Mutating a minibinder against an Achromobacter DUF3168 protein

The target was a DUF3168 domain-containing protein from Achromobacter, possibly just one domain of it.

Target sequence: MALISVIVPQALNPLVADKVYPGVAPLGTEPTWIVYTAAGGFPIGDLDGPDGLRNCRLRIDIYAADLDEAEALIQGVGQALYEQLQAMPLGEWSSSREQDTNLTRITQDFSLYY

The binder was a 65-residue helical miniprotein.

Starting design: MIARLIARLYALGDPEARRVADEYRGIVAEPGALDTPMSRVKIINALLNALVRIRRRLRRERRRQ

Here is the predicted structure of the unmutated complex.
């Protein structure tokens, strides 16, 4: 049995000096940080689910000072999730800019069975 | 769970599925292989990723017939 709140930070903490937060970062957190959200999920493909196995749609949000930093980090996130957990991306990342803080946000979803 | 996923791979009757099942049967037999949540989740995902991929290939092969 594994908890998302244990395995996801364990994979990602080294990338951002442990600034990996469930759902939302603490007020006043300085960039760069990662937020993860377990957004529910369904089995990948059409066949698997008879054993109570659950898929997690894991949403990763990166907040960084600029796009170059955020882009490099999401590539590292994808590598860490694949190498350590065999999680697979559910599409490409997308970016936006936080107008109030002028931070770059990158979002990408991953599939993780647990 | 892991044993059931390995059994499902064997049940496909496919050479690639058998190779994956053989590999992971060996991996899980090593002392300490399932000691951490990280290693257990990695093995589960690897087996499921293989199962999904191979089932998709087999479905494509049936359609061409």
């Amino acid at each position: 049995m594994a908890l998302i709140s244990v395995i996801v930070p364990q994979a990602l903490n080294p990338l951002v000096a442990d600034k990996v937060y469930p759902g939302v970062a603490p007020l006043g957190t300085e960039p760069t940080w990662i937020v993860y959200t377990a957004a529910g999920g369904f089995p990948i493909g059409d066949l698997d689910g008879p054993d109570g196995l659950r898929n997690c749609r894991l949403r990763i949000d990166i907040y960084a000072a600029d796009l170059d930093e955020a882009e490099a980090l999401i590539q590292g996130v994808g590598q860490a999730l694949y190498e350590q957990l065999q999680a697979m991306p559910l599409g490409e990342w997308s970016s936006s800019r936080e107008q109030d803080t002028n931070l770059t946000r990158i979002t990408q979803d991953f599939s993780l069975y647990y | 769970m892991i044993a059931r996923l390995i059994a499902r791979l064997y049940a496909l009757g496919d050479p690639e599925a058998r190779r994956v099942a053989d590999e992971y049967r060996g991996i899980v037999a090593e002392p300490g292989a399932l000691d951490t949540p990280m290693s257990r989740v990695k093995i589960i995902n690897a087996l499921l990723n293989a199962l999904v991929r191979i089932r998709r290939r087999l479905r494509r092969e049936r359609r061409r017939q």

The site on the target included a helical patch formed by I7, Q10, A11 and E83 to L85, the adjoining loop at Q86, and strand residues L53 and Y113. The acidic D46, D48 and D51 lay to one side, and the binder faced this surface mainly with its third helix. All structures and effects on binding described here were predicted by a model, and none was measured in a laboratory.

The first candidate, R59K, ranked about the same as the starting design, which remained the running best. Binder R59, late in the third helix, had formed a salt bridge with target D46. Lysine kept the positive charge but made no lasting contact, suggesting that this peripheral bridge contributed little.

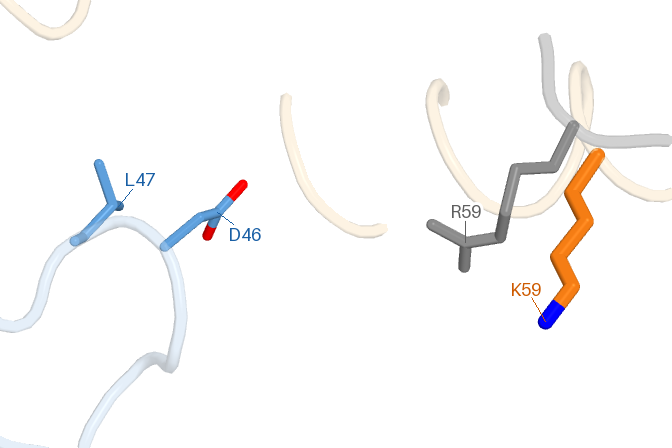
R59K near target D46 and L47, with the old side chain in gray, the new one in orange and target residues in blue. Only one of the repeated predictions is pictured each time, with dashes for its possible hydrogen bonds; the text goes by what most predictions agree on, which may be fewer bonds.

N49A was expected to hurt binding greatly. Binder N49, in the third helix, had hydrogen-bonded to the backbone of target Q86, and with alanine the model could not place the binder reliably. A methyl group cannot make that bond, which was probably an important anchor.

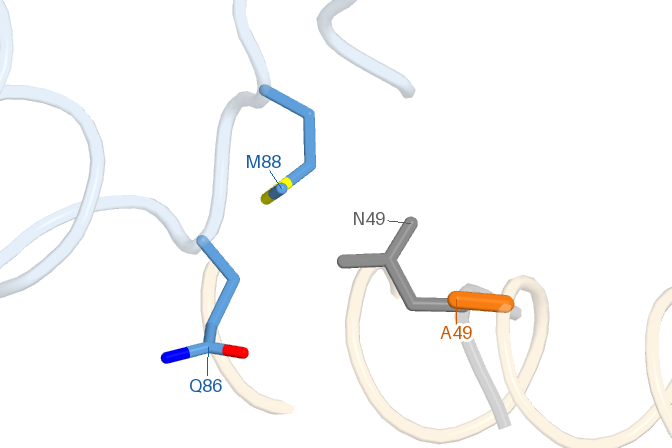
N49A beside target Q86 and M88.

With N45D, computed binding went down sharply. One helical turn before N49, binder N45 had hydrogen-bonded to the backbone of target L85 and Y113 while resting against Q86 and Y113. The variant had no dependable binding position. Aspartate is nearly the same shape, so the likely problems were losing the amide's hydrogen-bond donor and putting a charge against the target backbone.

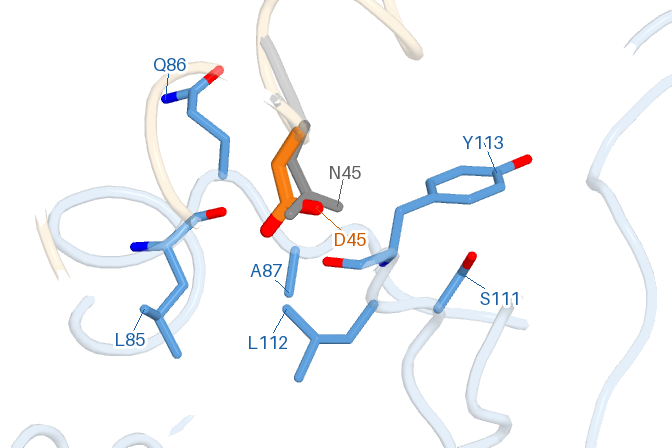
N45D overlaid on the earlier design's pose, with target L85, Q86, A87, S111, L112 and Y113.

The candidate combining M38W, N49Y and R55L ranked far worse. Binder M38, near the start of the third helix, had nestled among target I7, Q10, A11, Q84 and L85, while R55 had lain against target L47 and paired with D48. The new complex was too uncertain to read. Tryptophan may have crowded the helical patch, but losing N49 had already been damaging by itself.

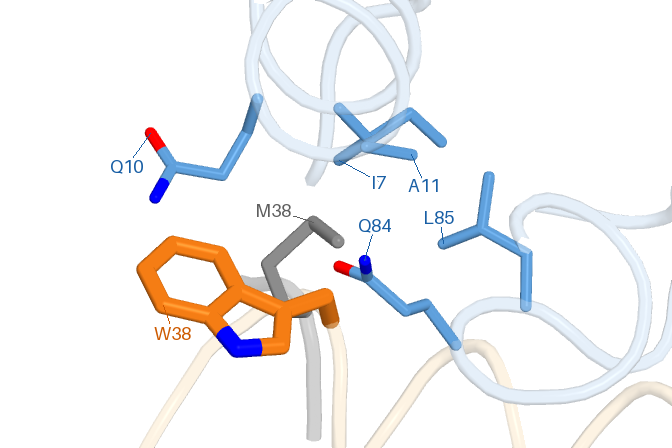
M38W among target I7, Q10, A11, Q84 and L85.

R8Q, K42M and R55W together were expected to make a much weaker binder. R8, in the binder's first helix, had formed salt bridges with target D48 and D51. K42, in the third, had hydrogen-bonded to the backbone of target E83 and lain along Q84, L85 and Q86. Methionine could mimic lysine's hydrocarbon stem but not its amino group. With three positive charges removed at once and no trustworthy complex, the cause could not be assigned.

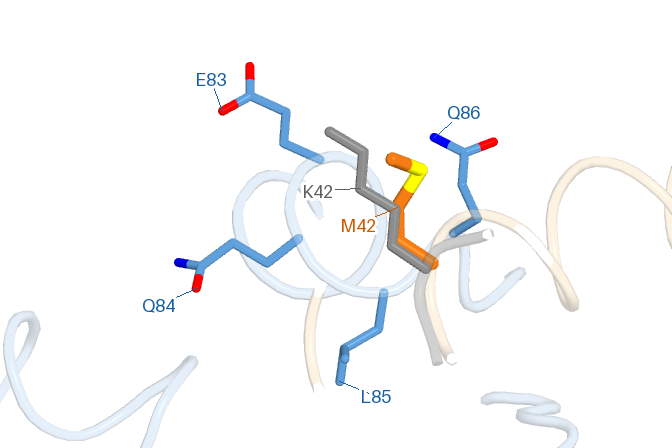
K42M beside target E83, Q84, L85 and Q86.

The modelled interface deteriorated severely with M38D, R40V and I44Y. In the binder's third helix, R40 had only grazed target M1, and I44 had been just within reach of target L53 and Y113. The model found no convincing placement afterward. A short, charged aspartate seemed poorly suited to the partly hydrophobic patch that had held M38, although the other mutations may have contributed.

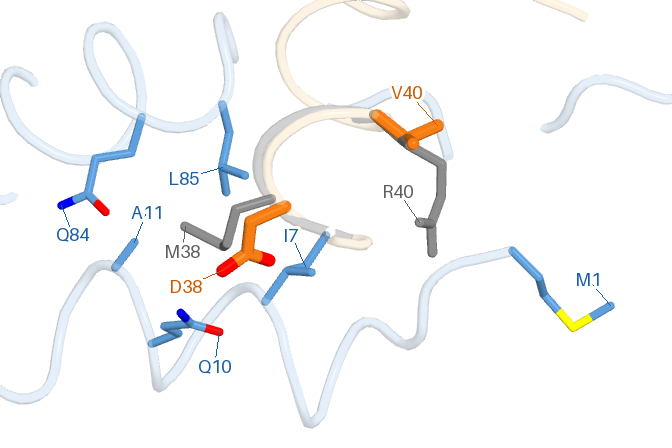
M38D and R40V overlaid on the earlier design's pose, with target M1, I7, Q10, A11, Q84 and L85.

Next came R4K, P37S and M38Y, and computed binding fell steeply. Binder R4, in the first helix, had made only glancing contact with target D51, as had P37 with target A2 and I7. The docking became uncertain. Exchanging the well-seated, flexible methionine for a rigid ring was a plausible cause, though losing proline could also have altered the start of the third helix.

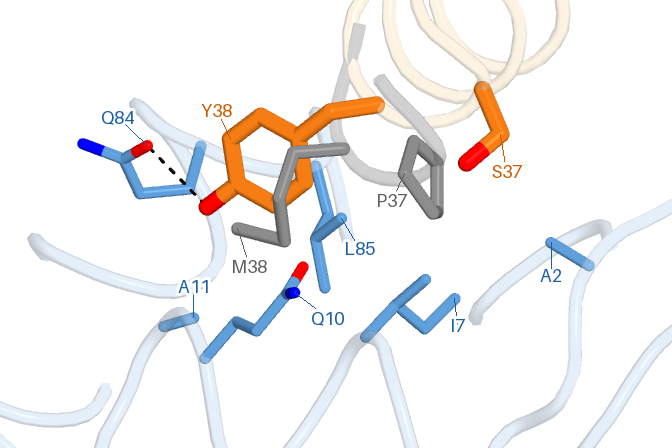
M38Y and P37S near target A2, I7, Q10, A11, Q84 and L85.

A candidate carrying N45Q, A46I and R59K ranked far below the running best and could not be positioned with confidence. R59K had been neutral alone, which pointed toward the other two. Glutamine's extra carbon may have pushed the amide out of register with the target backbone, and branched isoleucine may have fitted badly where binder A46 had met target Q86.

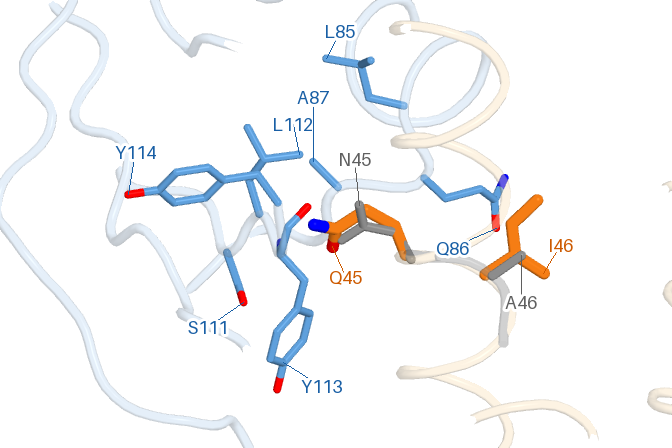
N45Q and A46I overlaid on the earlier design's pose, with target L85, Q86, A87, S111, L112, Y113 and Y114.

N45S on its own was expected to hurt badly, and it left the binder without a well-defined position. Serine is polar and uncharged, but its short hydroxyl presumably could not span the backbone of target L85 and Y113 as the amide had. Polarity alone did not seem to be enough here.

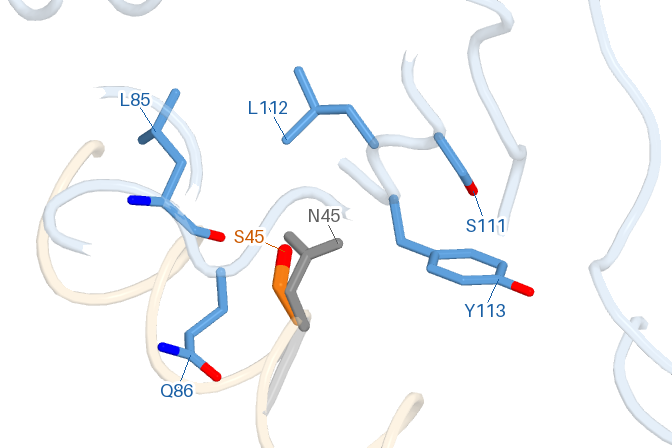
N45S overlaid on the earlier design's pose, with target L85, Q86, S111, L112 and Y113.

Under M38Q, A46N and R55D, the modelled interface deteriorated markedly, and no new contacts could be trusted. Glutamine has roughly methionine's length but offered a polar tip to target I7 and L85. The binder also gained bulk beside target Q86 and a negative charge near target D48, and these effects could not be separated.

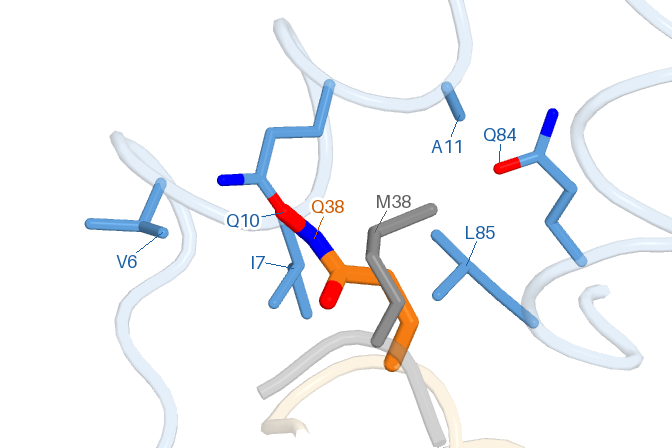
M38Q among target V6, I7, Q10, A11, Q84 and L85.

The single mutation A46M ranked worse. The binder stayed docked, and methionine leaned on target Q86 just as alanine had. The longer side chain found no new partner, which hinted that a small residue was sufficient, but the contacts did not explain the decline.

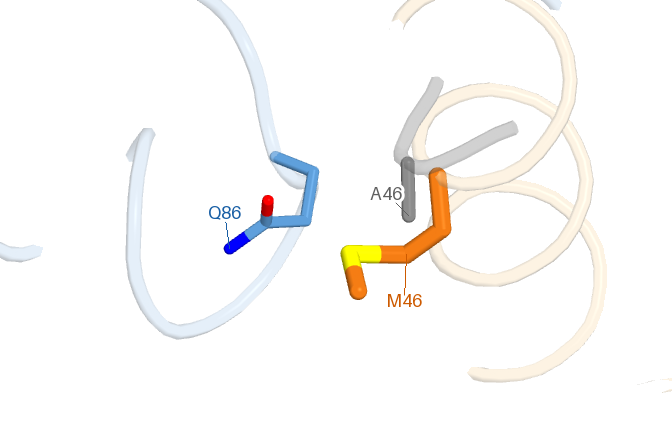
A46M beside target Q86.

M38L was expected to give a far weaker binder. Even this conservative exchange left the model unsure of the complex. Leucine is hydrophobic but shorter and branched, so the patch around target I7, A11 and L85 appeared to need methionine's reach and flexibility as well as its nonpolar character.

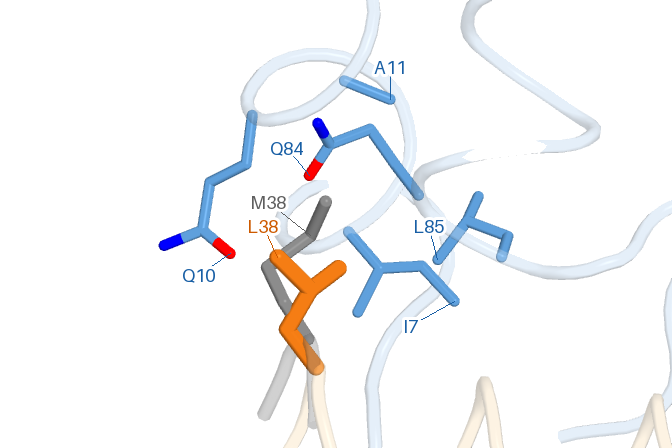
M38L among target I7, Q10, A11, Q84 and L85.

With Y24Q, L34T and R55E, computed binding went up greatly, and this candidate became the running best. Binder positions 24, in the second helix, and 34, in the following loop, had no persistent target contact before or after. E55 gave up arginine's contacts with target L47 and D48, while binder I44 settled against target L53. The contacts did not account for so large a gain; a subtle change in the binder's fold or seating was possible, and no one mutation could be credited. The R55 salt bridge was evidently dispensable in this combination.

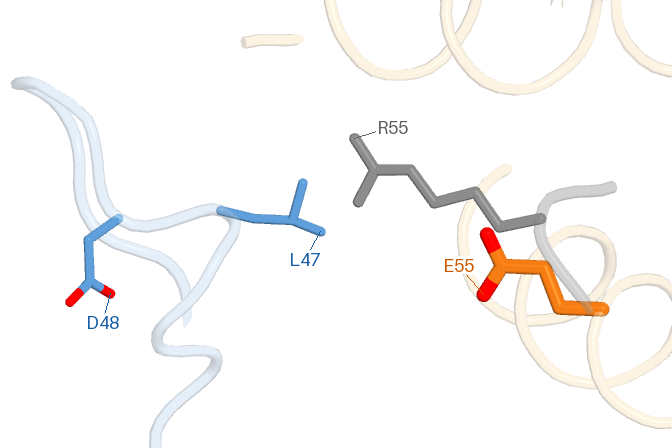
R55E near target L47 and D48.

On that background, L48A was expected to help, and it was carried forward into a new running best. Binder L48, midway along the third helix, had touched target L53 and Y113, whereas alanine touched only Y113. Binder I44 switched from L53 to Y113, and binder M1 gained contact with target G52. Trimming the side chain may have let the helix sit more comfortably against the tyrosine.

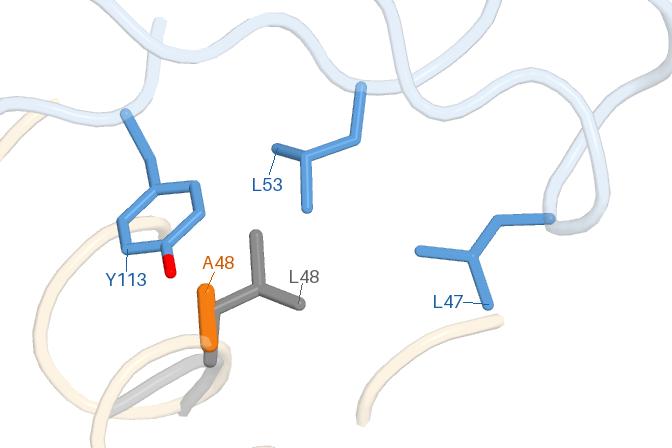
L48A near target L47, L53 and Y113.

L5K, M38L and I44L ranked far worse than the updated running best. Binder L5, in the first helix, had been resting on target L47 and L53, and lysine traded that hydrophobic contact for a salt bridge with target D51. L38 still reached target I7, Q84 and L85 but missed Q10 and A11, consistent with its shorter reach. Binder L44 lost hold of target Y113, and binder R8 came away from target L47. The new bridge apparently could not make up for these combined losses.

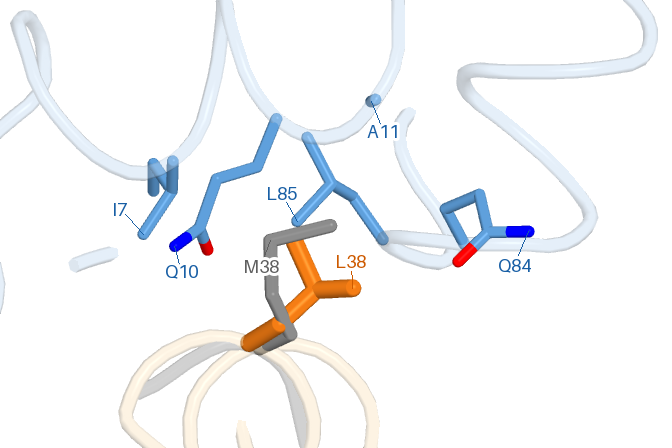
M38L within the target patch of I7, Q10, A11, Q84 and L85.

Computed binding dropped heavily with A46S, A48H and N49M, and the binder's placement became unreliable. Serine was a small change at a position that now only brushed target Q86, while histidine put bulk back beside target Y113. Methionine could not replace N49's hydrogen bond to the Q86 backbone, a loss that may have been sufficient given the N49A result.

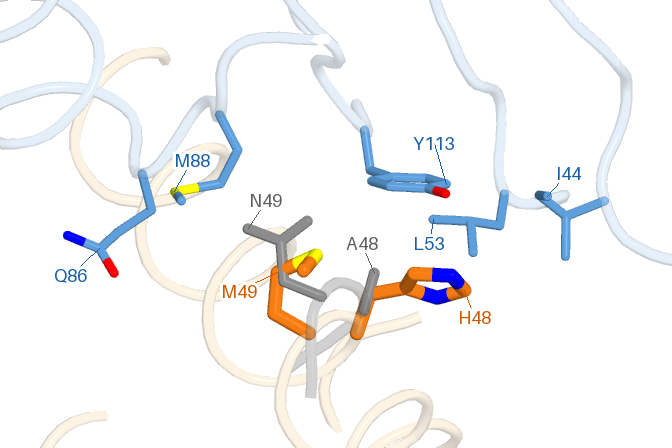
A48H and N49M near target I44, L53, Q86, M88 and Y113.

The combination of P37W, M38I and N45W was expected to weaken binding drastically, and no credible complex emerged. It put a large ring at the binder's lightly touching position 37, a short branched residue in the helical patch, and another ring in place of the amide bonded to target L85 and Y113. Positions 38 and 45 had each proved sensitive alone, so either could have been responsible.

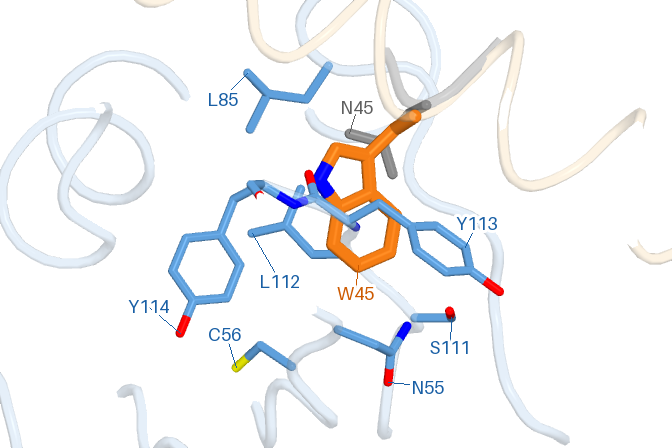
N45W overlaid on the earlier design's pose, with target N55, C56, L85, S111, L112, Y113 and Y114.

R4A, N45F and A46V also ranked far worse, leaving the docking unresolved. Binder R4 and A46 had only skimmed target L47 and Q86, respectively. The likeliest cause was therefore N45F, whose ring could make neither of asparagine's backbone hydrogen bonds, though it was not tested alone.

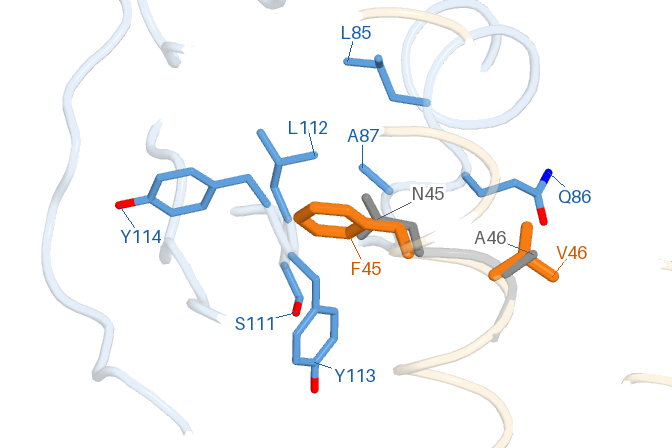
N45F and A46V overlaid on the earlier design's pose, with target L85, Q86, A87, S111, L112, Y113 and Y114.

The best design overall carried Y24Q, L34T, R55E and L48A. It was expected to be a far stronger binder than the starting design, and its interface was predicted with confidence.

Final design: MIARLIARLYALGDPEARRVADEQRGIVAEPGATDTPMSRVKIINALANALVRIERRLRRERRRQ

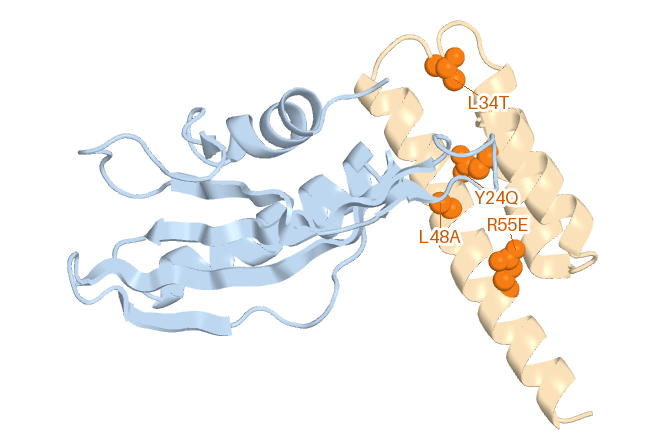
The final complex, with the target in pale blue, the binder in pale orange and side chains that differ from the start as orange spheres.

For this target, the predictions favored a helix that hydrogen-bonded to exposed backbone, with binder N45 engaging target L85 and Y113 and binder N49 engaging Q86. They also favored methionine at binder position 38, reaching across target I7, Q10, A11, Q84 and L85. Single mutations supported all three choices. Binder V41 against target I7 and L85, and K42 bonded to the target E83 backbone, completed this region, although neither was tested alone.

Around that core, the predictions preferred alanine to the larger residues tried at binder positions 46 and 48. The best design also kept hydrophobic contacts from binder I44 to target Y113, M1 to target G52 and L53, and L5 to target L47 and L53, with binder R8 now pairing with target D46. The salt bridges from binder positions 55 and 59 appeared optional. The changes to avoid, according to the model, were replacing either anchoring asparagine, substituting even a similar residue for M38, and adding bulk beside target Q86 or Y113.